The target is an HTH arsR-type domain-containing protein from Bacteroidota, and the binder is a nanobody; residues are numbered sequentially along each chain.

Target sequence: MVHTASFNNSIGFDEDLKIASSILRALAHPLRFKILNFINENDSVNVYSIYSVLNLDQSITSQQLRILREAGVVYTKRKGKEIFYSLQISQLKKIAEILSYFEKT

Starting nanobody: QVQLQESGGGLVQAGGSLRLSCTTSGLTSSINIISWFRQAPGEEREFVGAINTSGGYTDYADSVKGRFTISRDNAKNTFYLQMNSLKTEDTAVYYCAAHILRVSRRVRLYAYWGQGTQVTVSS

Predicted structure:
């Protein structure tokens, strides 16, 4: 039941825990989760689509997107004059693997 | 499909302790993360902490670190939020949430919420 300190002694494990913590915080916030799901369902979207479709304040939406990007959960790509957000699949796969590691013990 | 029920809320004096419970049912083996949020009147819902369902990894908001602890029972159907050294600013409705993350050819993200339980901390 109780997770022991022995899992924290592996080389690189502390970095994986930091990544997991950042992603957990990003996923567990209701507004960020709603935005993340919108991006997930639409593959690639600009900021206008996010706040207009979800009926959110533009400033708040930009703040949540910054948090998601800094957590490595989304990335941006410039298409002409617009910035589009997409899921960072590699990071989501990494967190899914980290969660599975704890289940093995 | 996943159902969550919070309990254990109530009135407590500042400096006191309270333990909240979140009982899960439904497709519980699919849940990856259980988290706690809180919402004071007129404020946005605020992250408190999260635990993966294996019980090995936790994270907490800075405002509660060292005072709050998330744990799970051996049956793995109930998660706890132990709240110590309570302050009046901890007064809020507390919610638990379950998150499912599956990554294969497609990413699947689901969240399920409880109804909330009131915690009131008096001076």
């Amino acid at each position: 039941m109780v997770h022991t300190a022995s899992f924290n002694n592996s080389i690189g494990f502390d970095e994986d825990l930091k990544i997991a913590s950042s992603i957990l915080r990003a996923l567990a916030h209701p507004l960020r989760f709603k935005i993340l799901n919108f991006i997930n369902e639409n593959d690639s979207v600009n900021v206008y689509s996010i706040y207009s479709v979800l009926n959110l304040d533009q400033s708040i939406t930009s703040q949540q997107l910054r948090i998601l990007r800094e957590a490595g959960v989304v990335y941006t790509k410039r298409k002409g004059k617009e910035i589009f957000y997409s899921l960072q699949i590699s990071q989501l796969k990494k967190i899914a693997e980290i969660l599975s590691y704890f289940e093995k013990t | 499909q996943v159902q969550l029920q919070e309990s254990g809320g109530g009135l407590v004096q500042a400096g006191g302790s309270l333990r909240l419970s979140c009982t899960t049912s439904g497709l519980t083996s699919s849940i990856n993360i259980i988290s706690w949020f809180r919402q004071a009147p007129g404020e946005e819902r605020e992250f408190v902490g999260a635990i993966n369902t294996s019980g090995g990894y936790t994270d907490y908001a800075d405002s509660v670190k060292g005072r709050f602890t998330i744990s799970r029972d051996n049956a793995k159907n109930t998660f706890y939020l132990q709240m110590n050294s309570l302050k009046t600013e901890d007064t809020a409705v507390y919610y638990c949430a379950a998150h499912i993350l599956r990554v294969s050819r497609r990413v699947r993200l689901y969240a399920y919420w409880g109804q909330g339980t009131q915690v009131t901390v008096s001076s």

Every structure here, and every effect on binding, was computed by a structure prediction model that scored the interface; nothing was measured.

The first round tested L101→M on the starting design, which served as the first parent (the best design so far). Once this variant is considered, binding is expected to decrease relative to the parent, so L101 stayed. This CDR3 leucine only grazed the target's L27, L92, I95 and A96. With methionine the model could not place the binder with confidence, so the new contacts are unknown. The swap is between two greasy side chains, and the old contacts do not explain the drop.

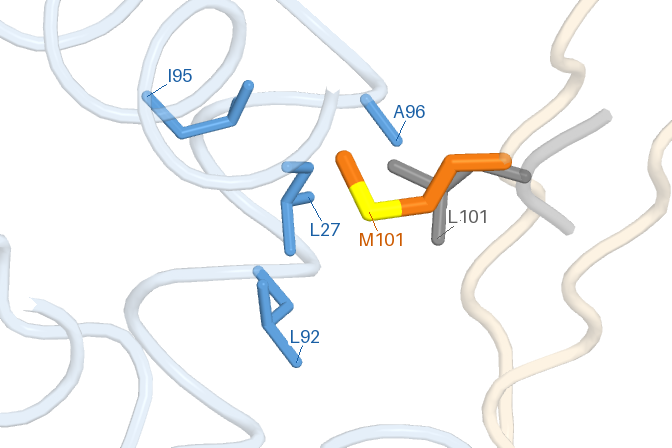
L101→M in gray (old side chain) and orange (new), with the target's L27, L92, I95 and A96 in blue. Here and below, any dashes link polar atoms that lie close in one sampled model; a bond that most other predictions lack is treated as absent in the text.

The next round paired two CDR3 mutations, V103→S/R108→G. With both applied, binding to the target is presumably reduced, and the parent was kept. V103 had rested against the target's L92 and K93; S103 kept only K93. R108 had made slight contact with the target's N40, and G108 made none that lasted. A likely reason is that small, polar serine covers the greasy L92 less well, though the pair cannot be separated.

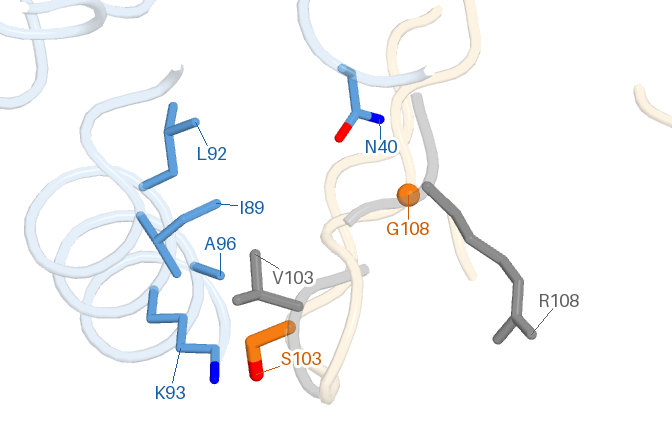
V103→S/R108→G beside the target's N40, I89, L92, K93 and A96.

N32→D followed, in CDR1. The predicted verdict is reduced binding, and N32 was retained. The asparagine had lain against the target's L99, while the aspartate held no steady contact with the target. Perhaps a charged side chain is simply a poorer neighbor for a leucine than a neutral one.

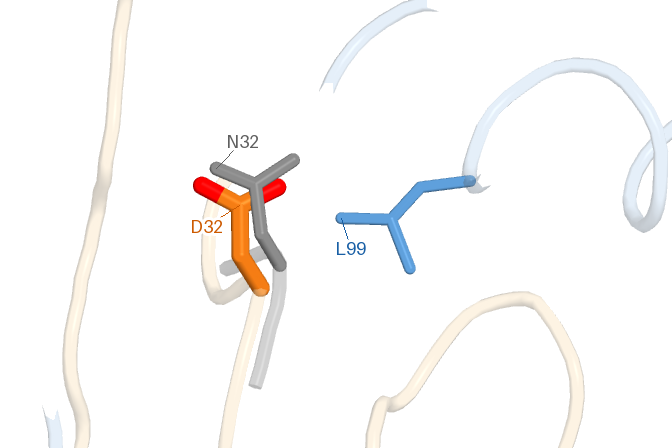
N32→D and the target's L99.

D59→F/V107→Q changed CDR2 and CDR3 together. As a variant of the parent, it is predicted to be a much weaker binder of the target, and neither mutation was carried forward. D59 had formed a hydrogen bond with the target's S21 and a salt bridge with its R25. V107 had packed against the target's N40, L87 and L92, while its backbone hydrogen-bonded to N40. No reliable pose emerged for the variant. Phenylalanine cannot form a salt bridge, which may account for part of the loss, but the share owed to Q107 is unknown.

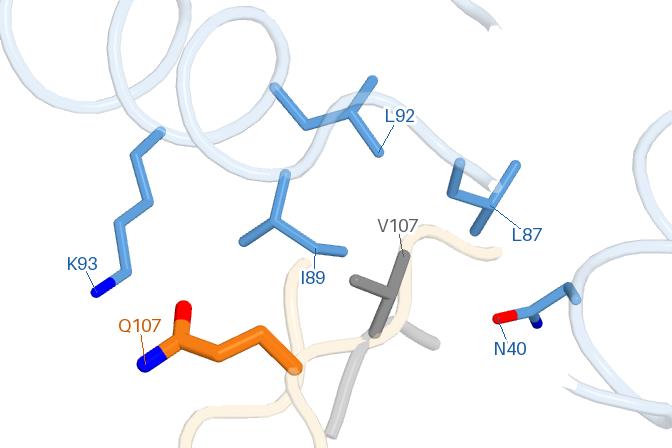
V107→Q near the target's N40, L87, I89, L92 and K93.

V107→T/L109→R altered two CDR3 positions. The variant is predicted to lose a great deal of affinity for the target, and the parent stood. L109 had been nestled among the target's F33, L36 and N37, with V107 placed as described above. The model gave no trustworthy placement for the pair. Arginine's charge probably suits the greasy surroundings of position 109 badly, though T107 may also have contributed.

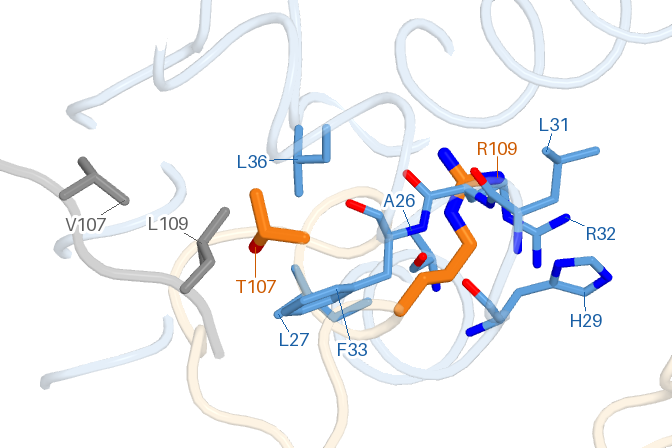
V107→T/L109→R laid onto the earlier design's pose, with the target's A26, L27, H29, L31, R32, F33 and L36.

S35→R/V103→Q came next, joining CDR1 and CDR3. Once this variant is considered, binding is expected to fall far below the parent's, which remained in place. S35 had only brushed the target's A28, and V103 had covered L92 and K93. The variant's pose was too uncertain to read. Arginine is far larger than serine and may not fit where S35 sat; Q103 could equally share the blame.

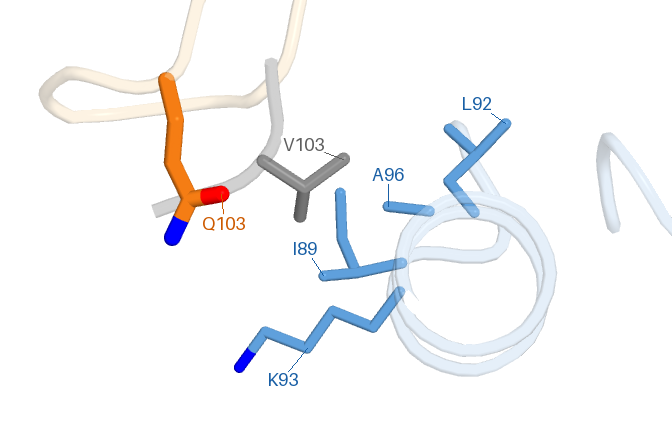
V103→Q laid onto the earlier design's pose, beside the target's I89, L92, K93 and A96.

Y57→L/H99→L put leucines into CDR2 and CDR3. With both applied, binding to the target is presumably enhanced, and the double mutant became the new parent. Y57 had touched the target's L17, S21 and L24 and hydrogen-bonded to S21; L57 moved onto A20 and F102. H99 had met only A28, whereas L99 reached both A28 and F33. The side chains of S35 and N52 also gained hydrogen bonds to the target's backbone, at A28 and L99 respectively. N32 lost its packing on L99, and S54 its packing on F102. The added greasy contact with F102 and F33 plausibly outweighs the lost hydrogen bond, but the two mutations were never tested apart.

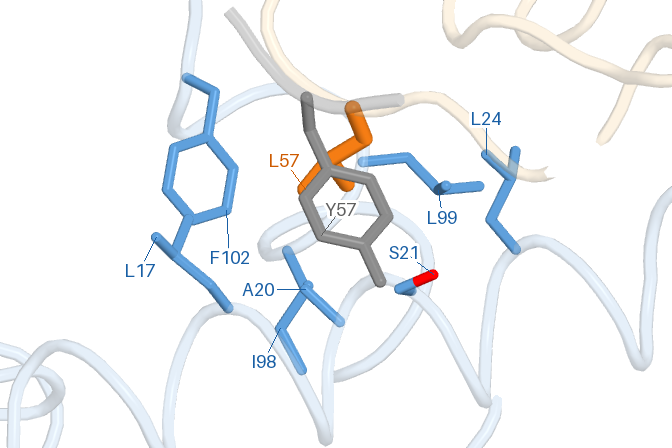
Y57→L with the target's L17, A20, S21, L24, I98, L99 and F102.

On that parent, L109→F was tried alone in CDR3. The predicted verdict is improved binding, and F109 was carried forward. L109 had contacted the target's F33, L36, N37 and N40. F109 kept the first three, added L87 and L92, and formed a backbone hydrogen bond to N37. Neighboring L101 and V107 gave up some packing in exchange. The larger aromatic ring probably fills this greasy site more fully than leucine did.

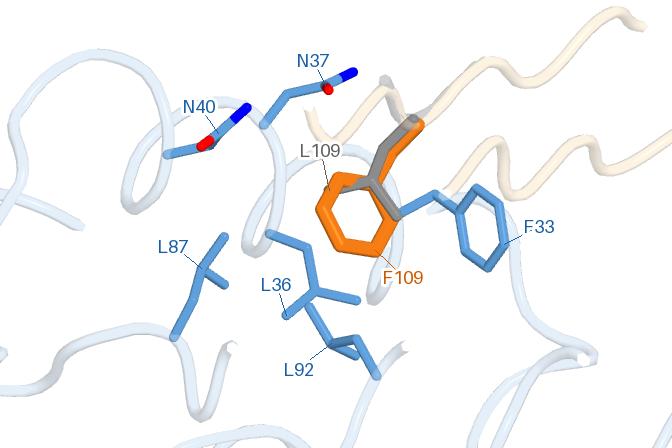
L109→F among the target's F33, L36, N37, N40, L87 and L92.

S54→A/L101→M combined CDR2 and CDR3 mutations. As a variant of the parent, it is predicted to be a weaker binder of the target, so both original residues stayed. S54's side chain had hydrogen-bonded to the backbone of the target's F102 and packed on F102 and E103; A54 kept only E103. M101 held A96 and gained F33. Alanine cannot make the serine's side-chain hydrogen bond, a plausible cost, though methionine's part is unresolved.

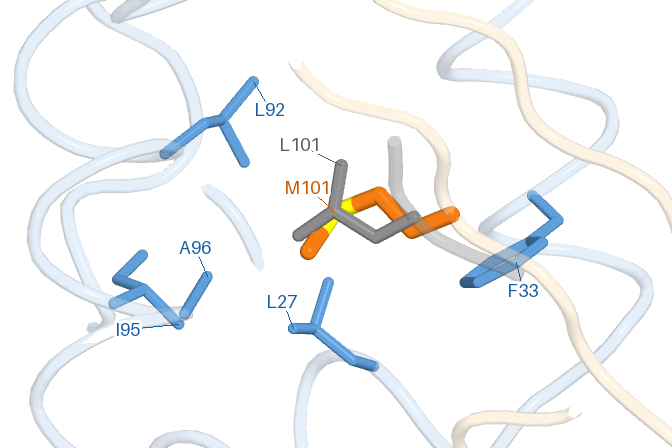
L101→M near the target's L27, F33, L92, I95 and A96.

L99→N/L101→A changed two CDR3 leucines. The variant is predicted to lose much of its affinity for the target, and the parent was kept. The binder's L99 had packed on the target's A28, H29, P30 and F33, and its L101 on A96. The modelled pose was not dependable. Both replacements offer less greasy surface, which likely matters here, but the damage cannot be divided between them.

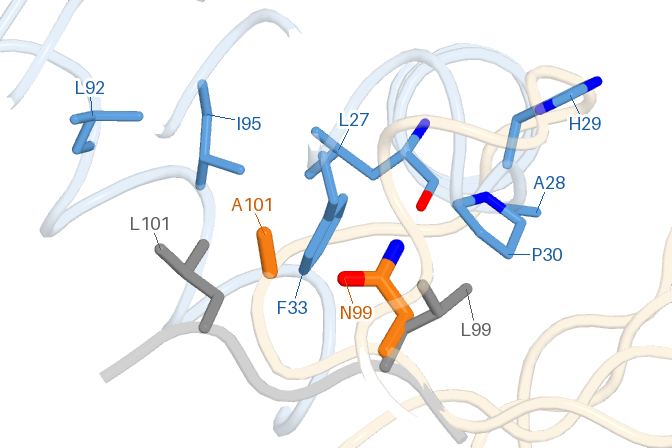
L99→N/L101→A laid onto the earlier design's pose, with the target's L27, A28, H29, P30, F33, L92 and I95.

S54→A was then tested by itself. Once this variant is considered, binding is expected to decrease sharply relative to the parent, and S54 remained. The contacts with the target's F102 and E103 disappeared, including the hydrogen bond to the F102 backbone, and A54 sat against S100 instead. Losing the serine hydroxyl is again the simplest explanation.

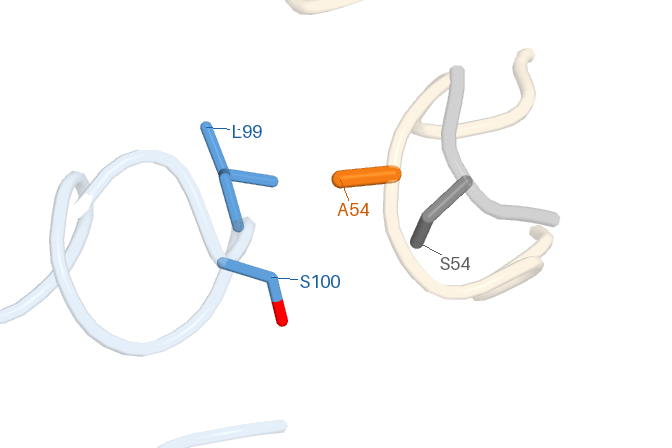
S54→A, with the old binder laid onto the new pose, and the target's L99 and S100.

F109→Y added one hydroxyl to the CDR3 aromatic. With it applied, binding to the target is presumably much reduced, and F109 was kept. The phenylalanine had been surrounded by the target's F33, L36, N37, L87 and L92; the tyrosine variant had no pose worth interpreting. A polar hydroxyl may be unwelcome in such greasy surroundings.

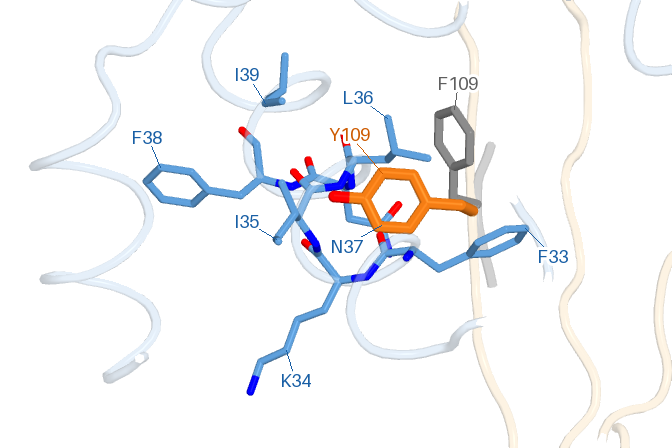
F109→Y laid onto the earlier design's pose, with the target's F33, K34, I35, L36, N37, F38 and I39.

S54→H/V103→Q spanned CDR2 and CDR3. The predicted verdict is strongly reduced binding, and the parent was unchanged. S54 had held the target's F102 and E103, while V103 had packed on L92, K93 and A96. The new arrangement could not be modelled confidently. Glutamine's polarity is a doubtful match for L92 and A96, but bulky H54 could be as much at fault.

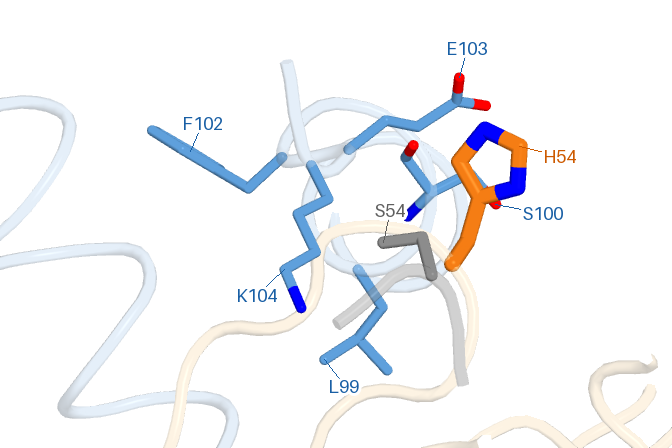
S54→H laid onto the earlier design's pose, near the target's L99, S100, F102, E103 and K104.

G55→D/I100→A again joined CDR2 and CDR3. As a variant of the parent, it is predicted to be a far weaker binder of the target, and neither mutation was adopted. G55 had no lasting target contact, and I100 merely skimmed the target's F33. With no clear pose for the variant, these contacts do not explain so large a loss.

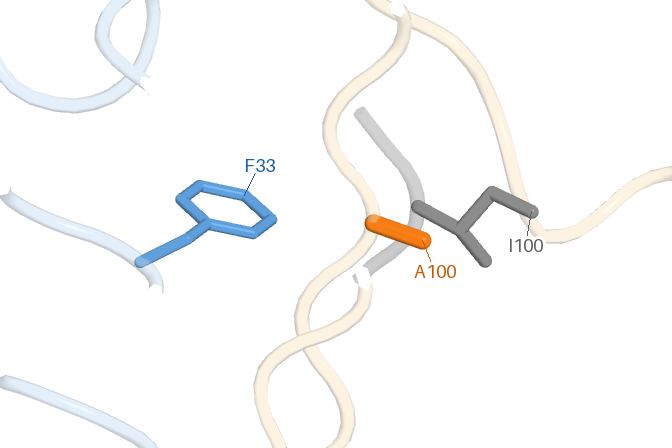
I100→A laid onto the earlier design's pose, with the target's F33.

S54→A returned in S54→A/R108→V, now with a CDR3 partner. The variant is predicted to gain affinity for the target, and it became the parent. A54 lost the side-chain hydrogen bond to the target's F102 but kept E103 and gained a backbone-to-backbone hydrogen bond with K104. L101 also reached F33. Since S54→A alone had fared badly on the same parent, V108 appears to make the difference. Yet neither R108 nor V108 steadily touched the target, so the contacts do not show how.

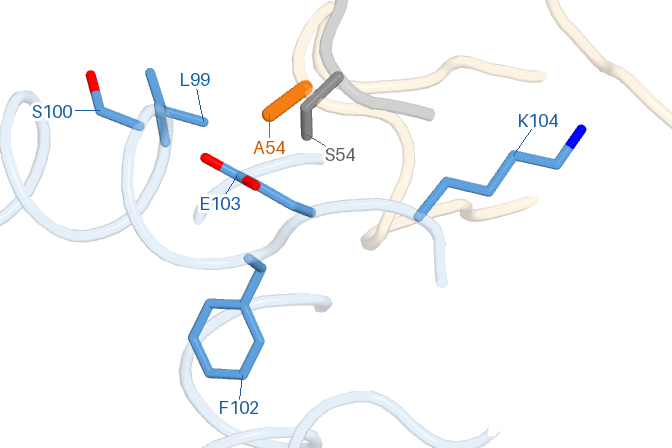
S54→A with the target's L99, S100, F102, E103 and K104.

On this parent, G55→I/S104→G altered CDR2 and CDR3. Once the variant is considered, binding is expected to drop far below the parent's, which was retained. G55 had grazed the target's F102, E103 and K104; I55 packed on L24 and F102. G104 brushed K93. The whole pose shifted, however, and S35 lost its hydrogen bond to the A28 backbone. Isoleucine's bulk may have pushed the binder out of place, though S104→G could have contributed.

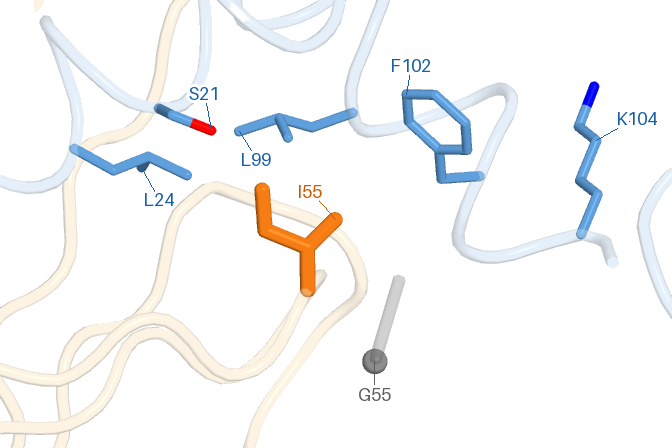
G55→I beside the target's S21, L24, L99, F102 and K104.

G55→I/V107→L kept the CDR2 isoleucine but changed its CDR3 partner. With both applied, binding to the target is presumably much reduced, and the parent stood. I55 packed on the target's F102. L107 kept the backbone hydrogen bond to N40 and added I89 and L92. Meanwhile I33 in CDR1 lost L27, A28 and L99. New greasy contacts did not compensate, perhaps because the larger side chains disturbed the fit around I33.

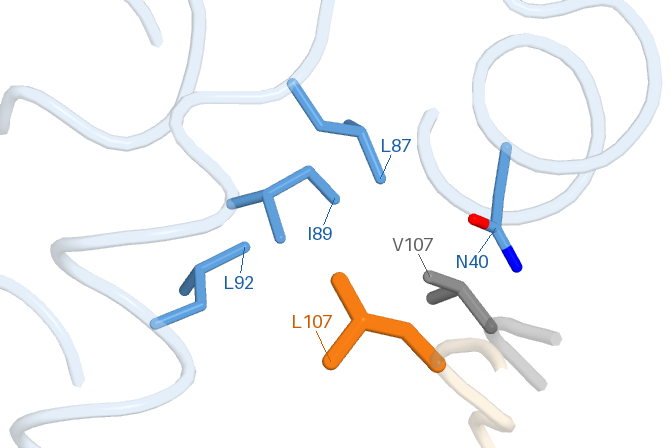
V107→L near the target's N40, L87, I89 and L92.

N32→D was retried alone on the improved parent. The predicted verdict is strongly reduced binding, and N32 stayed. The asparagine had lightly touched the target's L99; D32 came close to E103, which is also negatively charged. Hydrogen bonds from N52 and G56 to F102, and from A54 to K104, were lost. Repulsion between like charges is the likely reason.

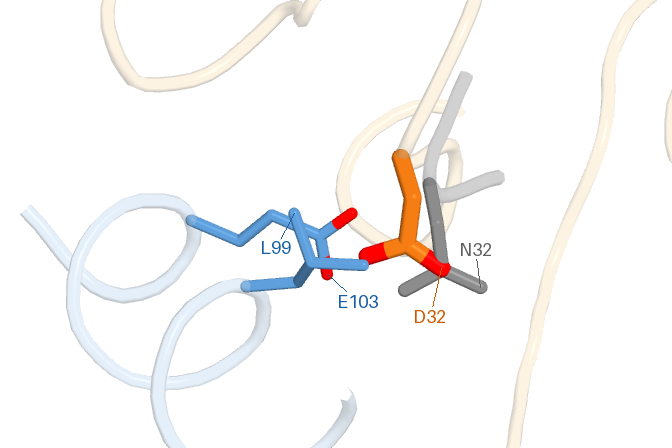
N32→D with the target's L99 and E103.

N32→D/V107→L set that aspartate beside a CDR3 leucine. As a variant of the parent, it is predicted to be a far weaker binder of the target, so neither mutation was kept. D32 still only skimmed the target's L99, and L107 preserved the backbone hydrogen bond to N40. The N52 bond to F102 and the A54 bond to K104 were missing again. The acidic residue probably remains a burden, with no sign that L107 relieves it.

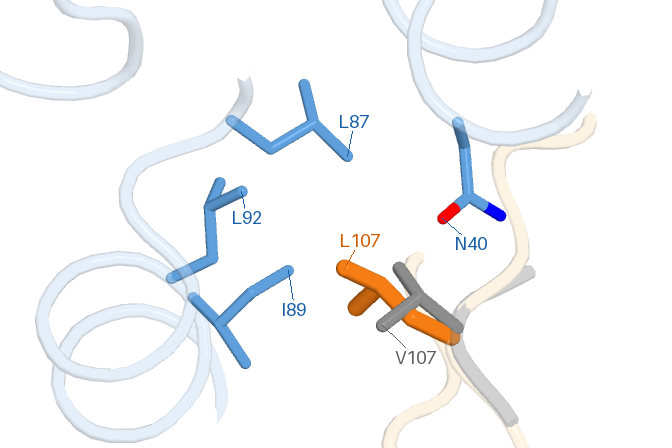
V107→L with the target's N40, L87, I89 and L92.

The best design overall is therefore the parent from the S54→A/R108→V round. It carries Y57→L, H99→L, L109→F, S54→A and R108→V, and is predicted to bind far better than the starting nanobody.

Best design: QVQLQESGGGLVQAGGSLRLSCTTSGLTSSINIISWFRQAPGEEREFVGAINTAGGLTDYADSVKGRFTISRDNAKNTFYLQMNSLKTEDTAVYYCAALILRVSRRVVFYAYWGQGTQVTVSS

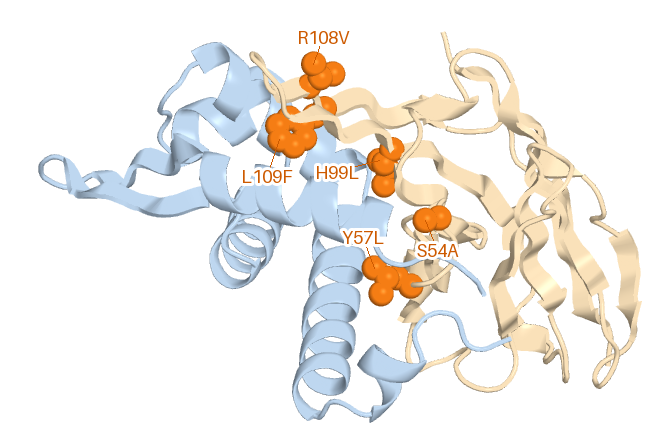
The whole complex, with the target in pale blue, the binder in pale orange and the side chains that differ from the start as orange spheres.

For this target, the predictions favor a greasy CDR3 set against its helices. Position 109 carries much of that contact, among the target's F33, L36, L87 and L92. Phenylalanine was favored there over leucine, and tyrosine was not tolerated; arginine also did badly, though alongside another mutation. Leucine at 99 suits the surface of A28, P30 and F33, and leucine at 101 is best left alone. Valine is the safest choice at 103 and 107, although their replacements were always tested in company.

Around the target's F102 to K104, the predictions favor a compact CDR2: leucine at 57, glycine at 55, and alanine at 54 only together with valine at 108. D59 is worth keeping for its salt bridge with the target's R25, as are S35 and N52 for their hydrogen bonds to the target's backbone. Above all, avoid a negative charge at position 32, which was unfavorable on both parents where it was tried alone. Be wary, too, of adding bulk at 55 or polar groups at 103 and 109, even where a single new contact looks attractive.